A helix with small side chains on its exposed face offers a binder no deep pocket to fill. The binder has to fit closely over a low, largely nonpolar surface while accommodating the polar and acidic groups around it. That is the problem posed by this site on a DUF4176 domain-containing protein from Coriobacteriales, and the binder is a nanobody.

Target sequence: MITNLDWLPVGSVVGLEGGERPVMIAGVMVTDGETSQLWDYLGYPYPEGRQQAGDFFFNKPQINEIYHVGFMNSTACAFQAYVEDKTPEFEEDKAKHKGAK

Starting nanobody: QVQLQESGGGLVQAGGSLRLSCAASGRGVSNYLMGWFRQAPGKEREFVATVRSDGKVLVYADFVKGRFTLSRDNAKNMVYLQMNSLKPEDTAVYYCGALSYTIPGGLPTFTEYWGQGTQVTVSS

The predicted pose of the binder on its target:
């Protein structure tokens, strides 16, 4: 059973703590270029996607609902394993940078 | 290179169980993501479940709904799919896959190996 503590694939649609609208995951292991902070996810409002405003940077614990787990083919499965392999290094890098926990 | 051989398919009545096995061999096979995919006639091959080299199952497809259990024995280079509460819609050829994604020199490289498949038929 997949939970908010697992890496969700791009294309997943989630609810965030304190948010009123669903967010679609569009990127994993991202850097916010304005703050240089590292985040688990980049997302956009669902259903309209990327707009001029509305980039959401967030971490796994902020997810309180999973409405849809994104499409998984063999390429996506392989990429998910790659992300899992890189997770210890990513968490170490997050601990060195200000911002998202 | 990696070679995969599935076994354990067959004909079973709805509500029944089957255990699929995948024997893997080849250089570095213990380091690959392993998993099961299935393909019904006239449909695209679809994801069922995957398990990392350390034995952690990453994800089950939504249609599994707790009915299947994936496990991996690296000492024997075996991957198993225990399928319970089988339904007619589970009828398909089941393929074992060994998969990787790497970025050597910044160039994404996807590698996949497949077995020949094992038929599972669930009668109503």
């Amino acid at each position: 059973m997949i939970t908010n503590l697992d890496w969700l694939p791009v294309g997943s649609v989630v609810g965030l703590e304190g948010g009123e609208r669903p967010v679609m995951i569009a990127g994993v292991m991202v850097t916010d270029g304005e703050t240089s902070q590292l985040w688990d996810y980049l997302g956009y409002p669902y259903p309209e996607g990327r707009q001029q405003a509305g980039d959401f940077f967030f971490n796994k614990p902020q997810i309180n609902e999973i409405y849809h787990v994104g499409f998984m083919n063999s390429t996506a499965c392989a990429f998910q394993a790659y992300v899992e392999d890189k997770t210890p290094e990513f968490e170490e890098d997050k601990a060195k940078h200000k911002g998202a926990k | 290179q990696v070679q995969l051989q599935e076994s354990g398919g067959g004909l079973v009545q709805a509500g029944g169980s089957l255990r699929l096995s995948c024997a893997a061999s080849g250089r570095g096979v213990s380091n690959y993501l392993m998993g099961w995919f299935r393909q019904a006639p006239g449909k695209e091959r679809e994801f069922v479940a995957t398990v990392r080299s350390d034995g952690k199952v990453l994800v089950y497809a939504d249609f599994v709904k707790g009915r299947f259990t994936l496990s991996r024995d690296n000492a024997k280079n075996m991957v198993y799919l225990q399928m319970n509460s089988l339904k007619p819609e589970d009828t398909a050829v089941y393929y074992c896959g060994a998969l990787s994604y790497t970025i050597p020199g910044g160039l994404p490289t996807f590698t996949e190996y497949w077995g020949q498949g094992t038929q599972v038929t669930v009668s109503s």

Residues are numbered sequentially along each chain, not by an antibody scheme. All structures and outcomes here are computer predictions, untested by experiment.

At the start, the nanobody's CDR3 loop lies along the target helix, with Leu99 at the target's Ser74, Phe110 over Ser74, Thr75 and Ala78, Tyr101 against Ala78, Phe79 and Tyr82, and Ile103 on Tyr82. Leu33 of CDR1 covers the target's Cys77 and Ala81. In CDR2, Leu58 meets the target's Gln80, Ala81 and Glu84, while Arg52 and Lys56 form salt bridges at the acidic end of the site. Each step swaps residues in the parent, the best design so far. Swapped residues always belong to the nanobody, and the partners named for them to the target.

Following Lys56→Val + Tyr101→Val + Phe110→Tyr, the nanobody is predicted to bind about as strongly as before. Val56 gives up the salt bridge to Glu84, and Tyr110 keeps Thr75 and Ala78 but leaves Ser74. Val101 no longer reaches Phe79, but the nanobody's Ile103 picks up that contact, which may compensate. The parent stays.

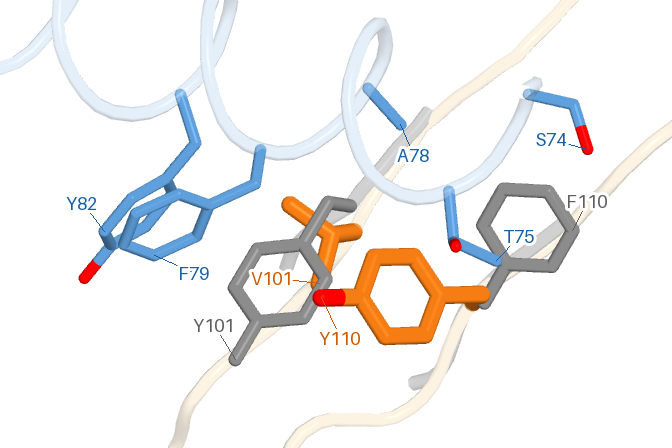
Tyr101→Val and Phe110→Tyr beside the target's Ala78, Phe79 and Tyr82, with old side chains gray, new ones orange and target residues blue. The close-ups each come from a single predicted structure, whose polar contacts are dashed; the text goes by what most predictions agree on, which may be fewer bonds.

The predicted binding verdict on Leu33→His + Leu58→Asp + Thr102→Trp is much worse. No reliable pose emerges, so only the old contacts can guide us. Both leucines covered Ala81, and polar replacements probably suit its methyl group poorly. Trp102 also adds bulk where threonine only grazed Tyr82.

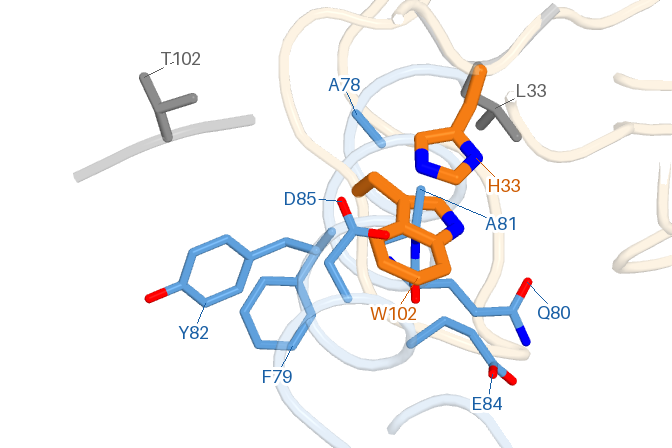
Thr102→Trp and Leu33→His, overlaid on the parent's pose, near the target's Ala81 and Tyr82.

The next change is Lys56→Pro + Tyr101→Ser + Phe110→Leu, and the computed outcome is a steep decline, with no dependable placement. Two aromatic rings that flanked Ala78 shrink at once, plausibly leaving too little nonpolar cover. Proline also removes the salt bridge to Glu84 and restricts the CDR2 backbone.

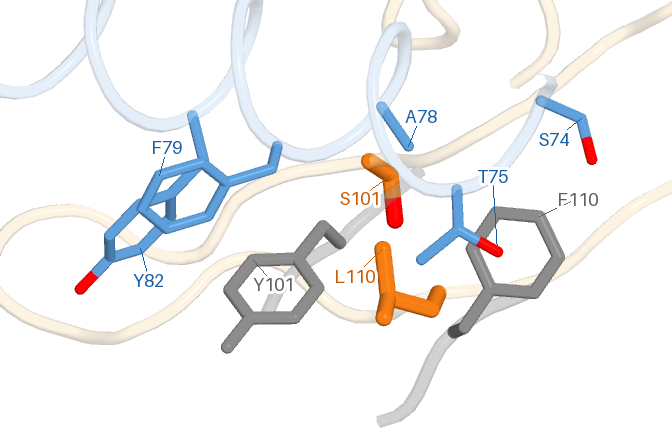
Phe110→Leu and Tyr101→Ser, overlaid on the parent's pose, with the target's Thr75, Ala78 and Tyr82.

Following Lys56→Gly + Leu99→Tyr + Tyr101→Glu, predicted binding is far weaker and the pose uncertain. Glu101 would bring a carboxylate to Ala78, Phe79 and Tyr82, and shielding a charge from water without a partner is costly. The lost lysine, or the larger side chain at Ser74, could also contribute.

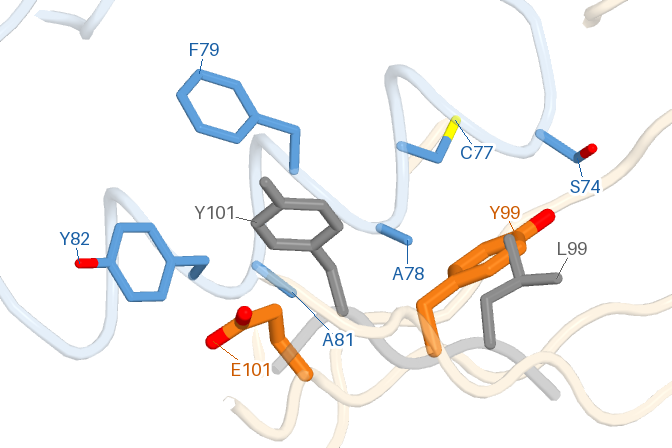
Tyr101→Glu and Leu99→Tyr with the target's Ser74, Ala78, Phe79 and Tyr82.

For Thr50→Tyr + Phe110→Gln, the modelled verdict is much worse, and the complex cannot be placed with confidence. Thr50 sat against Cys77, where a tyrosine may not fit. Glutamine, meanwhile, offers a flexible polar chain where a flat ring covered Thr75 and Ala78.

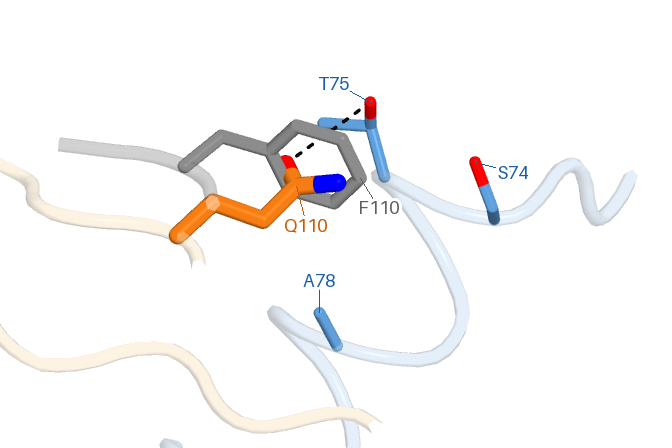
Phe110→Gln beside the target's Ser74, Thr75 and Ala78.

Arg52→Ile + Leu58→Ile + Tyr101→Leu brings a large predicted decline and no trustworthy pose. Ile52 cannot replace arginine's salt bridges to Glu84 and Asp85. The other swaps keep a nonpolar character but alter the shape presented to the helix, and their separate effects are unknown.

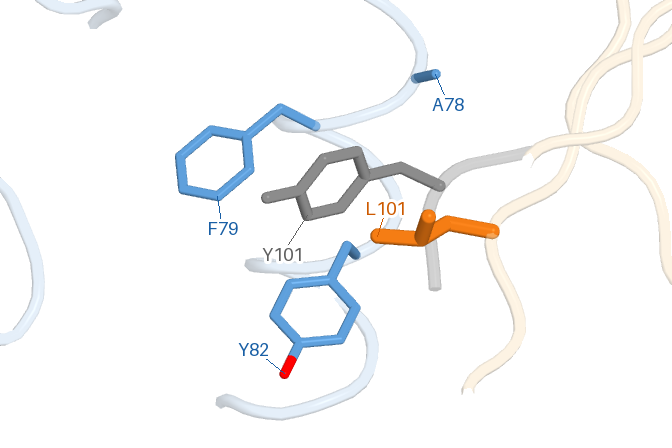
Tyr101→Leu, overlaid on the parent's pose, with the target's Ala78, Phe79 and Tyr82.

Following Arg52→Tyr + Ser100→Tyr + Phe110→Leu, the nanobody is expected to bind more weakly, and its position is unresolved. The positive charge facing Glu84 and Asp85 is again removed, as is the ring over Thr75. Tyr100 adds bulk where serine just brushed Ala78.

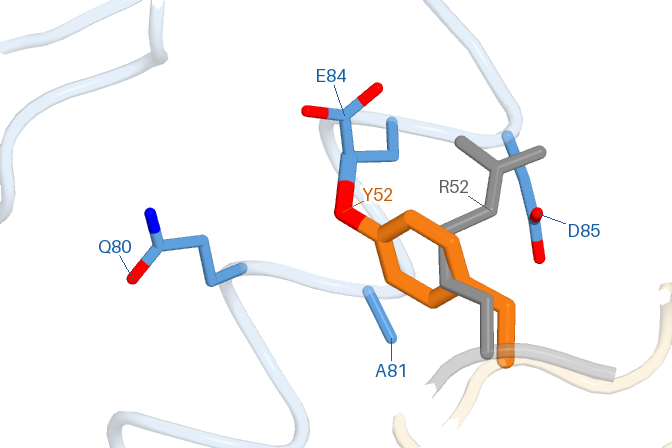
Arg52→Tyr near the target's Glu84 and Asp85.

The predicted verdict on Lys56→Arg + Leu99→Phe + Tyr101→Leu is improved. Where Leu99 reached only Ser74, Phe99 spreads across Ser74, Cys77 and Ala78, whose small side chains seem to leave room for a ring. Leu101 keeps all of tyrosine's partners; since it also appeared in a much poorer design, its companions evidently matter. The pose shifts, and Arg56 trades the Glu84 salt bridge for one with Asp6, adding a hydrogen bond to the backbone of Met1.

The nanobody's Val57 and Leu58 now make backbone hydrogen bonds with the target's Met1 and Ile2, although Arg52 loses Asp85 and Thr50 leaves Cys77. All three swaps are carried into the new parent.

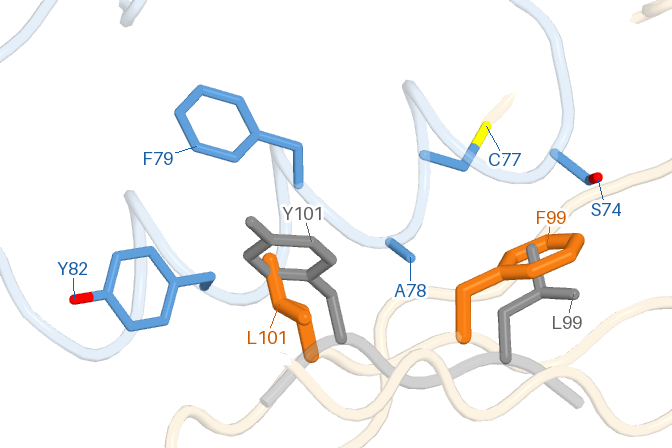
Tyr101→Leu and Leu99→Phe along the target's Ser74, Cys77, Ala78, Phe79 and Tyr82.

The change Arg52→Ala + Arg56→Pro + Phe99→Val produces a steep computed decline, without a credible pose. It removes the salt bridges to both Glu84 and Asp6, and valine is probably too short to span the surface that Phe99 covered.

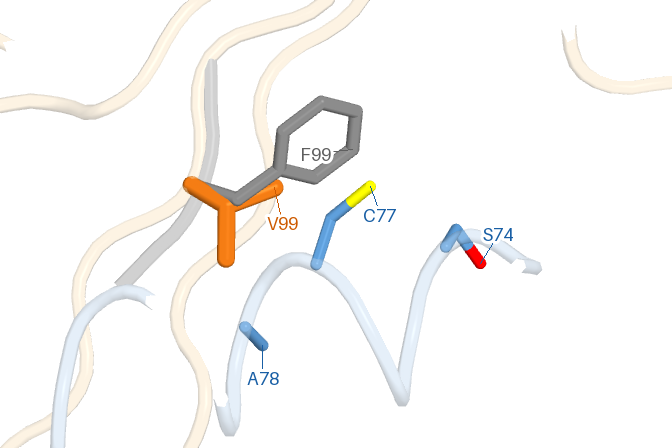
Phe99→Val, overlaid on the parent's pose, with the target's Ser74, Cys77 and Ala78.

Following Val57→Leu + Phe99→Leu + Ser100→Asn, predicted binding is weaker. Leu99 again reaches only Ser74, supporting the idea that the ring provides the wider coverage, while Asn100 merely skims Ala78. The pose shifts, and position 57 exchanges its backbone bond to Met1 for contact with Gln80, Ala81 and Glu84. That apparently does not repay the losses, which include Arg52's salt bridge to Glu84 and Arg56's bond to Met1.

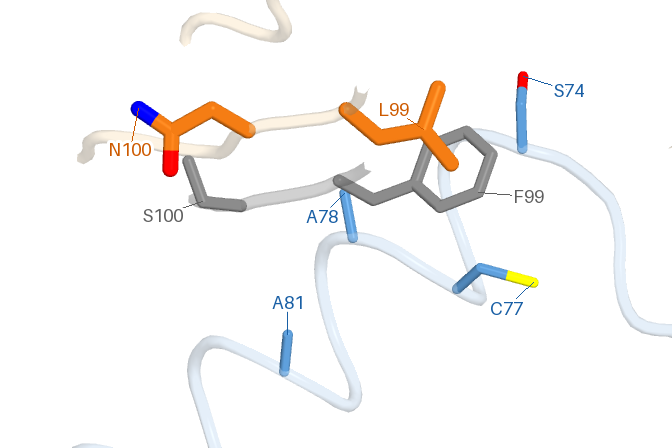
Phe99→Leu and Ser100→Asn with the target's Ser74, Cys77, Ala78 and Ala81.

For Arg52→Ile + Phe110→Tyr + Glu112→Trp, the modelled verdict is much worse, with no settled pose. Tyr110 was tolerated earlier, so suspicion falls more on the other swaps. Ile52 forfeits the salt bridge to Glu84, and Trp112 puts a bulky ring where glutamate accepted a hydrogen bond from Ser74.

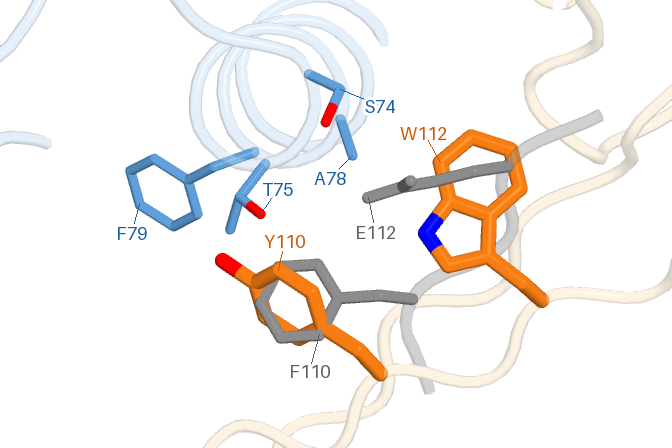
Phe110→Tyr and Glu112→Trp near the target's Ser74, Thr75 and Ala78.

The pair Leu33→Gly + Ile103→Lys leads to a large predicted decline and an uncertain placement. Glycine removes the side chain that covered Cys77, Gln80 and Ala81, and lysine puts a charge where isoleucine lay against Tyr82. Either could weaken the nonpolar fit.

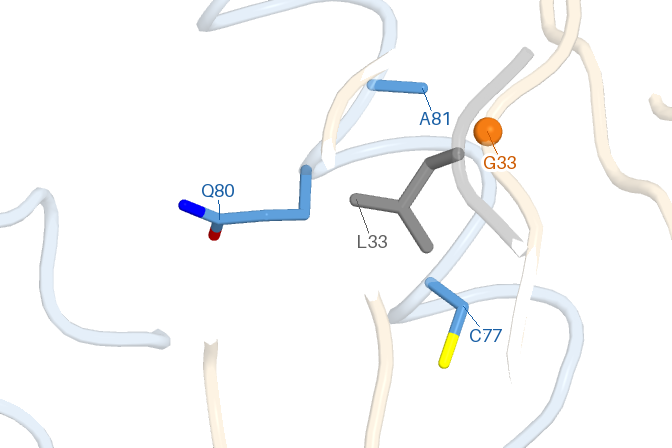
Leu33→Gly beside the target's Cys77, Gln80 and Ala81.

Following Leu33→His + Leu58→Gln + Leu101→Ile, the nanobody is predicted to bind far more weakly. His33 gains a hydrogen bond to the backbone of Ala81 but loses Cys77. Gln58 leaves Asp6 and Gln80, and the CDR2 hydrogen bonds to Met1 and Ile2 disappear. Ile101 retains only Tyr82, letting go of Ala78 and Phe79: leucine and isoleucine branch at different carbons and need not fit the same surface.

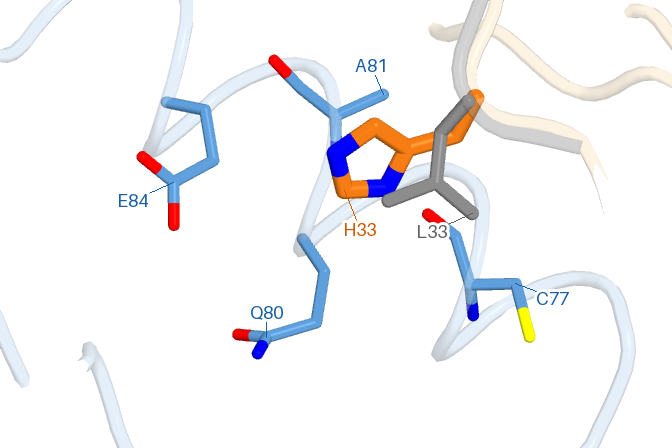
Leu33→His with the target's Cys77, Gln80 and Ala81.

The computed verdict on Arg52→Lys + Leu58→Asn + Pro104→Ser is improved. The pose shifts again, and Lys52 lies against both Asp6 and Glu84, forming its salt bridge with Asp6, which Arg56 releases along with Met1. Asn58 hydrogen-bonds to Asp6 and Gln80, polar groups that leucine's side chain could only lean against, so the short amide seems well matched here. Position 104 has no lasting contact before or after. The nanobody's framework Asp62 also gains hydrogen bonds to the target's His68 and the backbone of Val69. This design becomes the parent.

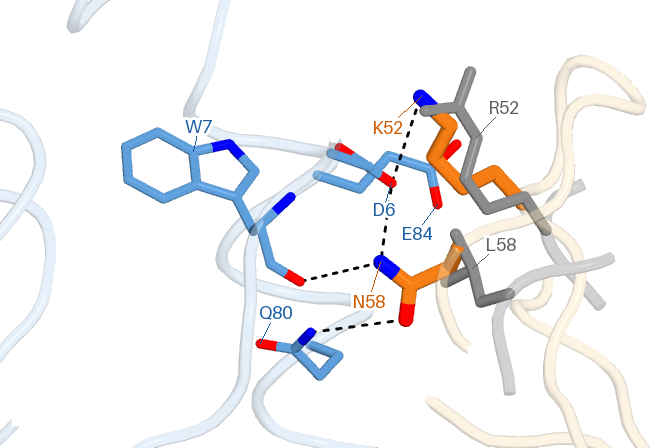
Leu58→Asn and Arg52→Lys among the target's Asp6, Trp7, Gln80 and Glu84.

Next comes Ser53→Glu + Phe99→Ser + Phe110→Leu, and the predicted outcome is a sharp decline with no reliable pose. In the parent, Ser53 hydrogen-bonds to Glu84, which a glutamate would tend to repel. Both rings adjoining Ala78 are lost as well.

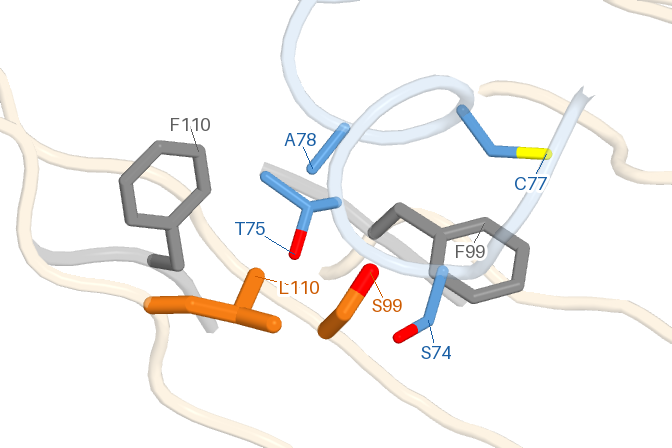
Phe99→Ser and Phe110→Leu with the target's Ser74, Thr75, Cys77 and Ala78.

Following Leu33→Phe + Ser53→Gly + Phe110→Asp, modelled binding is far weaker. Phe33 reaches Gln80, Ala81 and Glu84 but leaves Cys77, so a larger residue does not simply add coverage. Gly53 loses the hydrogen bonds to Glu84, and Asp110 hardly meets Thr75 and Ala78. A new contact between the nanobody's Val59 and the target's Val69 appears to be little compensation.

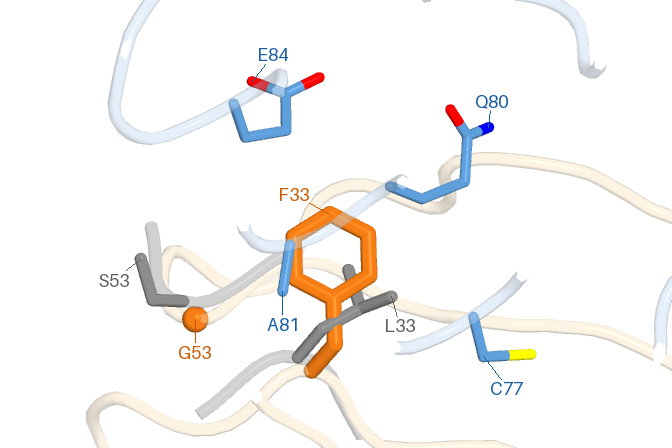
Leu33→Phe and Ser53→Gly near the target's Cys77, Ala81 and Glu84.

For Asp54→Ser + Val57→Leu + Ile103→Leu, the predicted verdict is much worse. Ser54 removes a negative charge near Glu84, which might have been expected to help, while Leu57 still grazes Asp6 and Leu103 still meets Tyr82. The nanobody's Leu33 does slip off Cys77, but the contacts do not explain so large a drop.

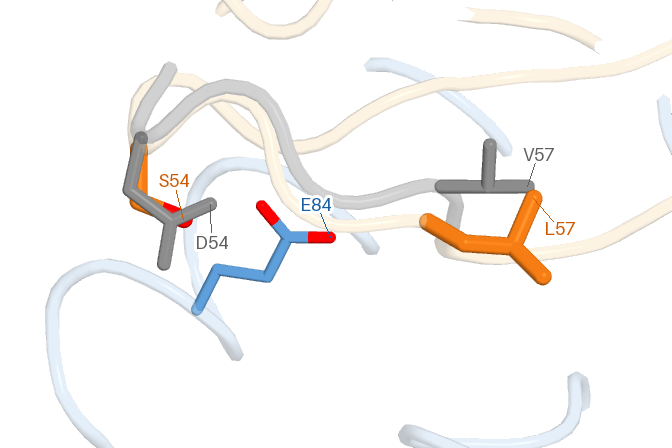
Val57→Leu and Asp54→Ser with the target's Glu84.

The change Ser100→Asn + Pro108→Arg gives a predicted improvement, and both swaps are kept. Asn100 touches Ala78 and Ala81 as lightly as serine did, and position 108 makes no persistent contact either way, so the contacts offer no explanation. Altered loop shape or attraction to the acidic target is possible, but speculative.

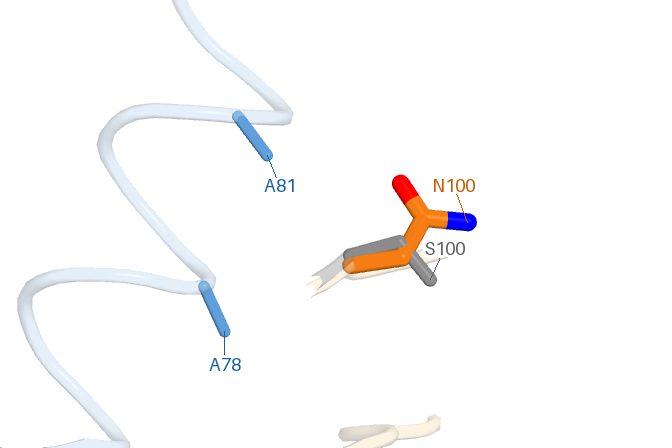
Ser100→Asn beside the target's Ala78 and Ala81.

This last design is the best overall, with a confidently modelled interface and far better predicted binding than the start. It carries Arg52→Lys + Lys56→Arg + Leu58→Asn + Leu99→Phe + Ser100→Asn + Tyr101→Leu + Pro104→Ser + Pro108→Arg.

Final nanobody: QVQLQESGGGLVQAGGSLRLSCAASGRGVSNYLMGWFRQAPGKEREFVATVKSDGRVNVYADFVKGRFTLSRDNAKNMVYLQMNSLKPEDTAVYYCGAFNLTISGGLRTFTEYWGQGTQVTVSS

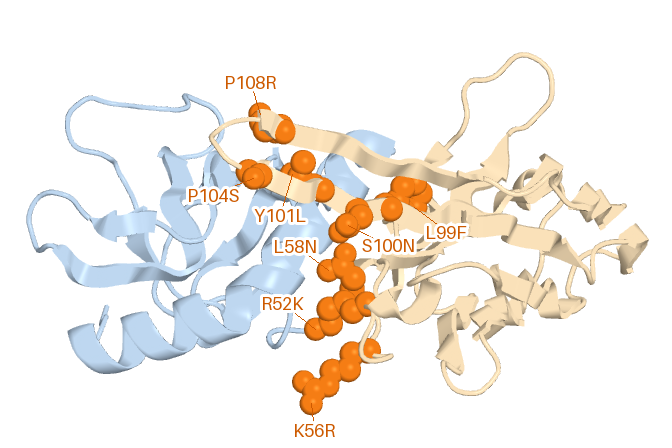
The final complex, with the target pale blue, the nanobody pale orange and the side chains that differ from the start as orange spheres.

Because the swaps came in groups, the preferences of single positions remain inferences. Along the helix, the predictions favor well-fitted nonpolar side chains: Phe99 over the target's Ser74, Cys77 and Ala78, an aromatic ring at 110 over Thr75 and Ala78, Leu101 against Ala78, Phe79 and Tyr82, and Ile103 on Tyr82. They favor Leu33 over the target's Cys77 and Ala81, with the nanobody's Phe37, Phe47 and Thr50 also gathered around Cys77.

At the edges they favor polar partners: a positive residue at 52 facing the target's Asp6 and Glu84, Asn58 bonding to Asp6 and Gln80, Ser53 to Glu84, Asp62 to His68 and Val69, and Glu112 to Ser74. They argue against removing the charge at 52, shrinking the rings at 99 and 110, replacing Leu33, or putting polar or charged side chains at 101, 103 or 110, where the binder covers the helix.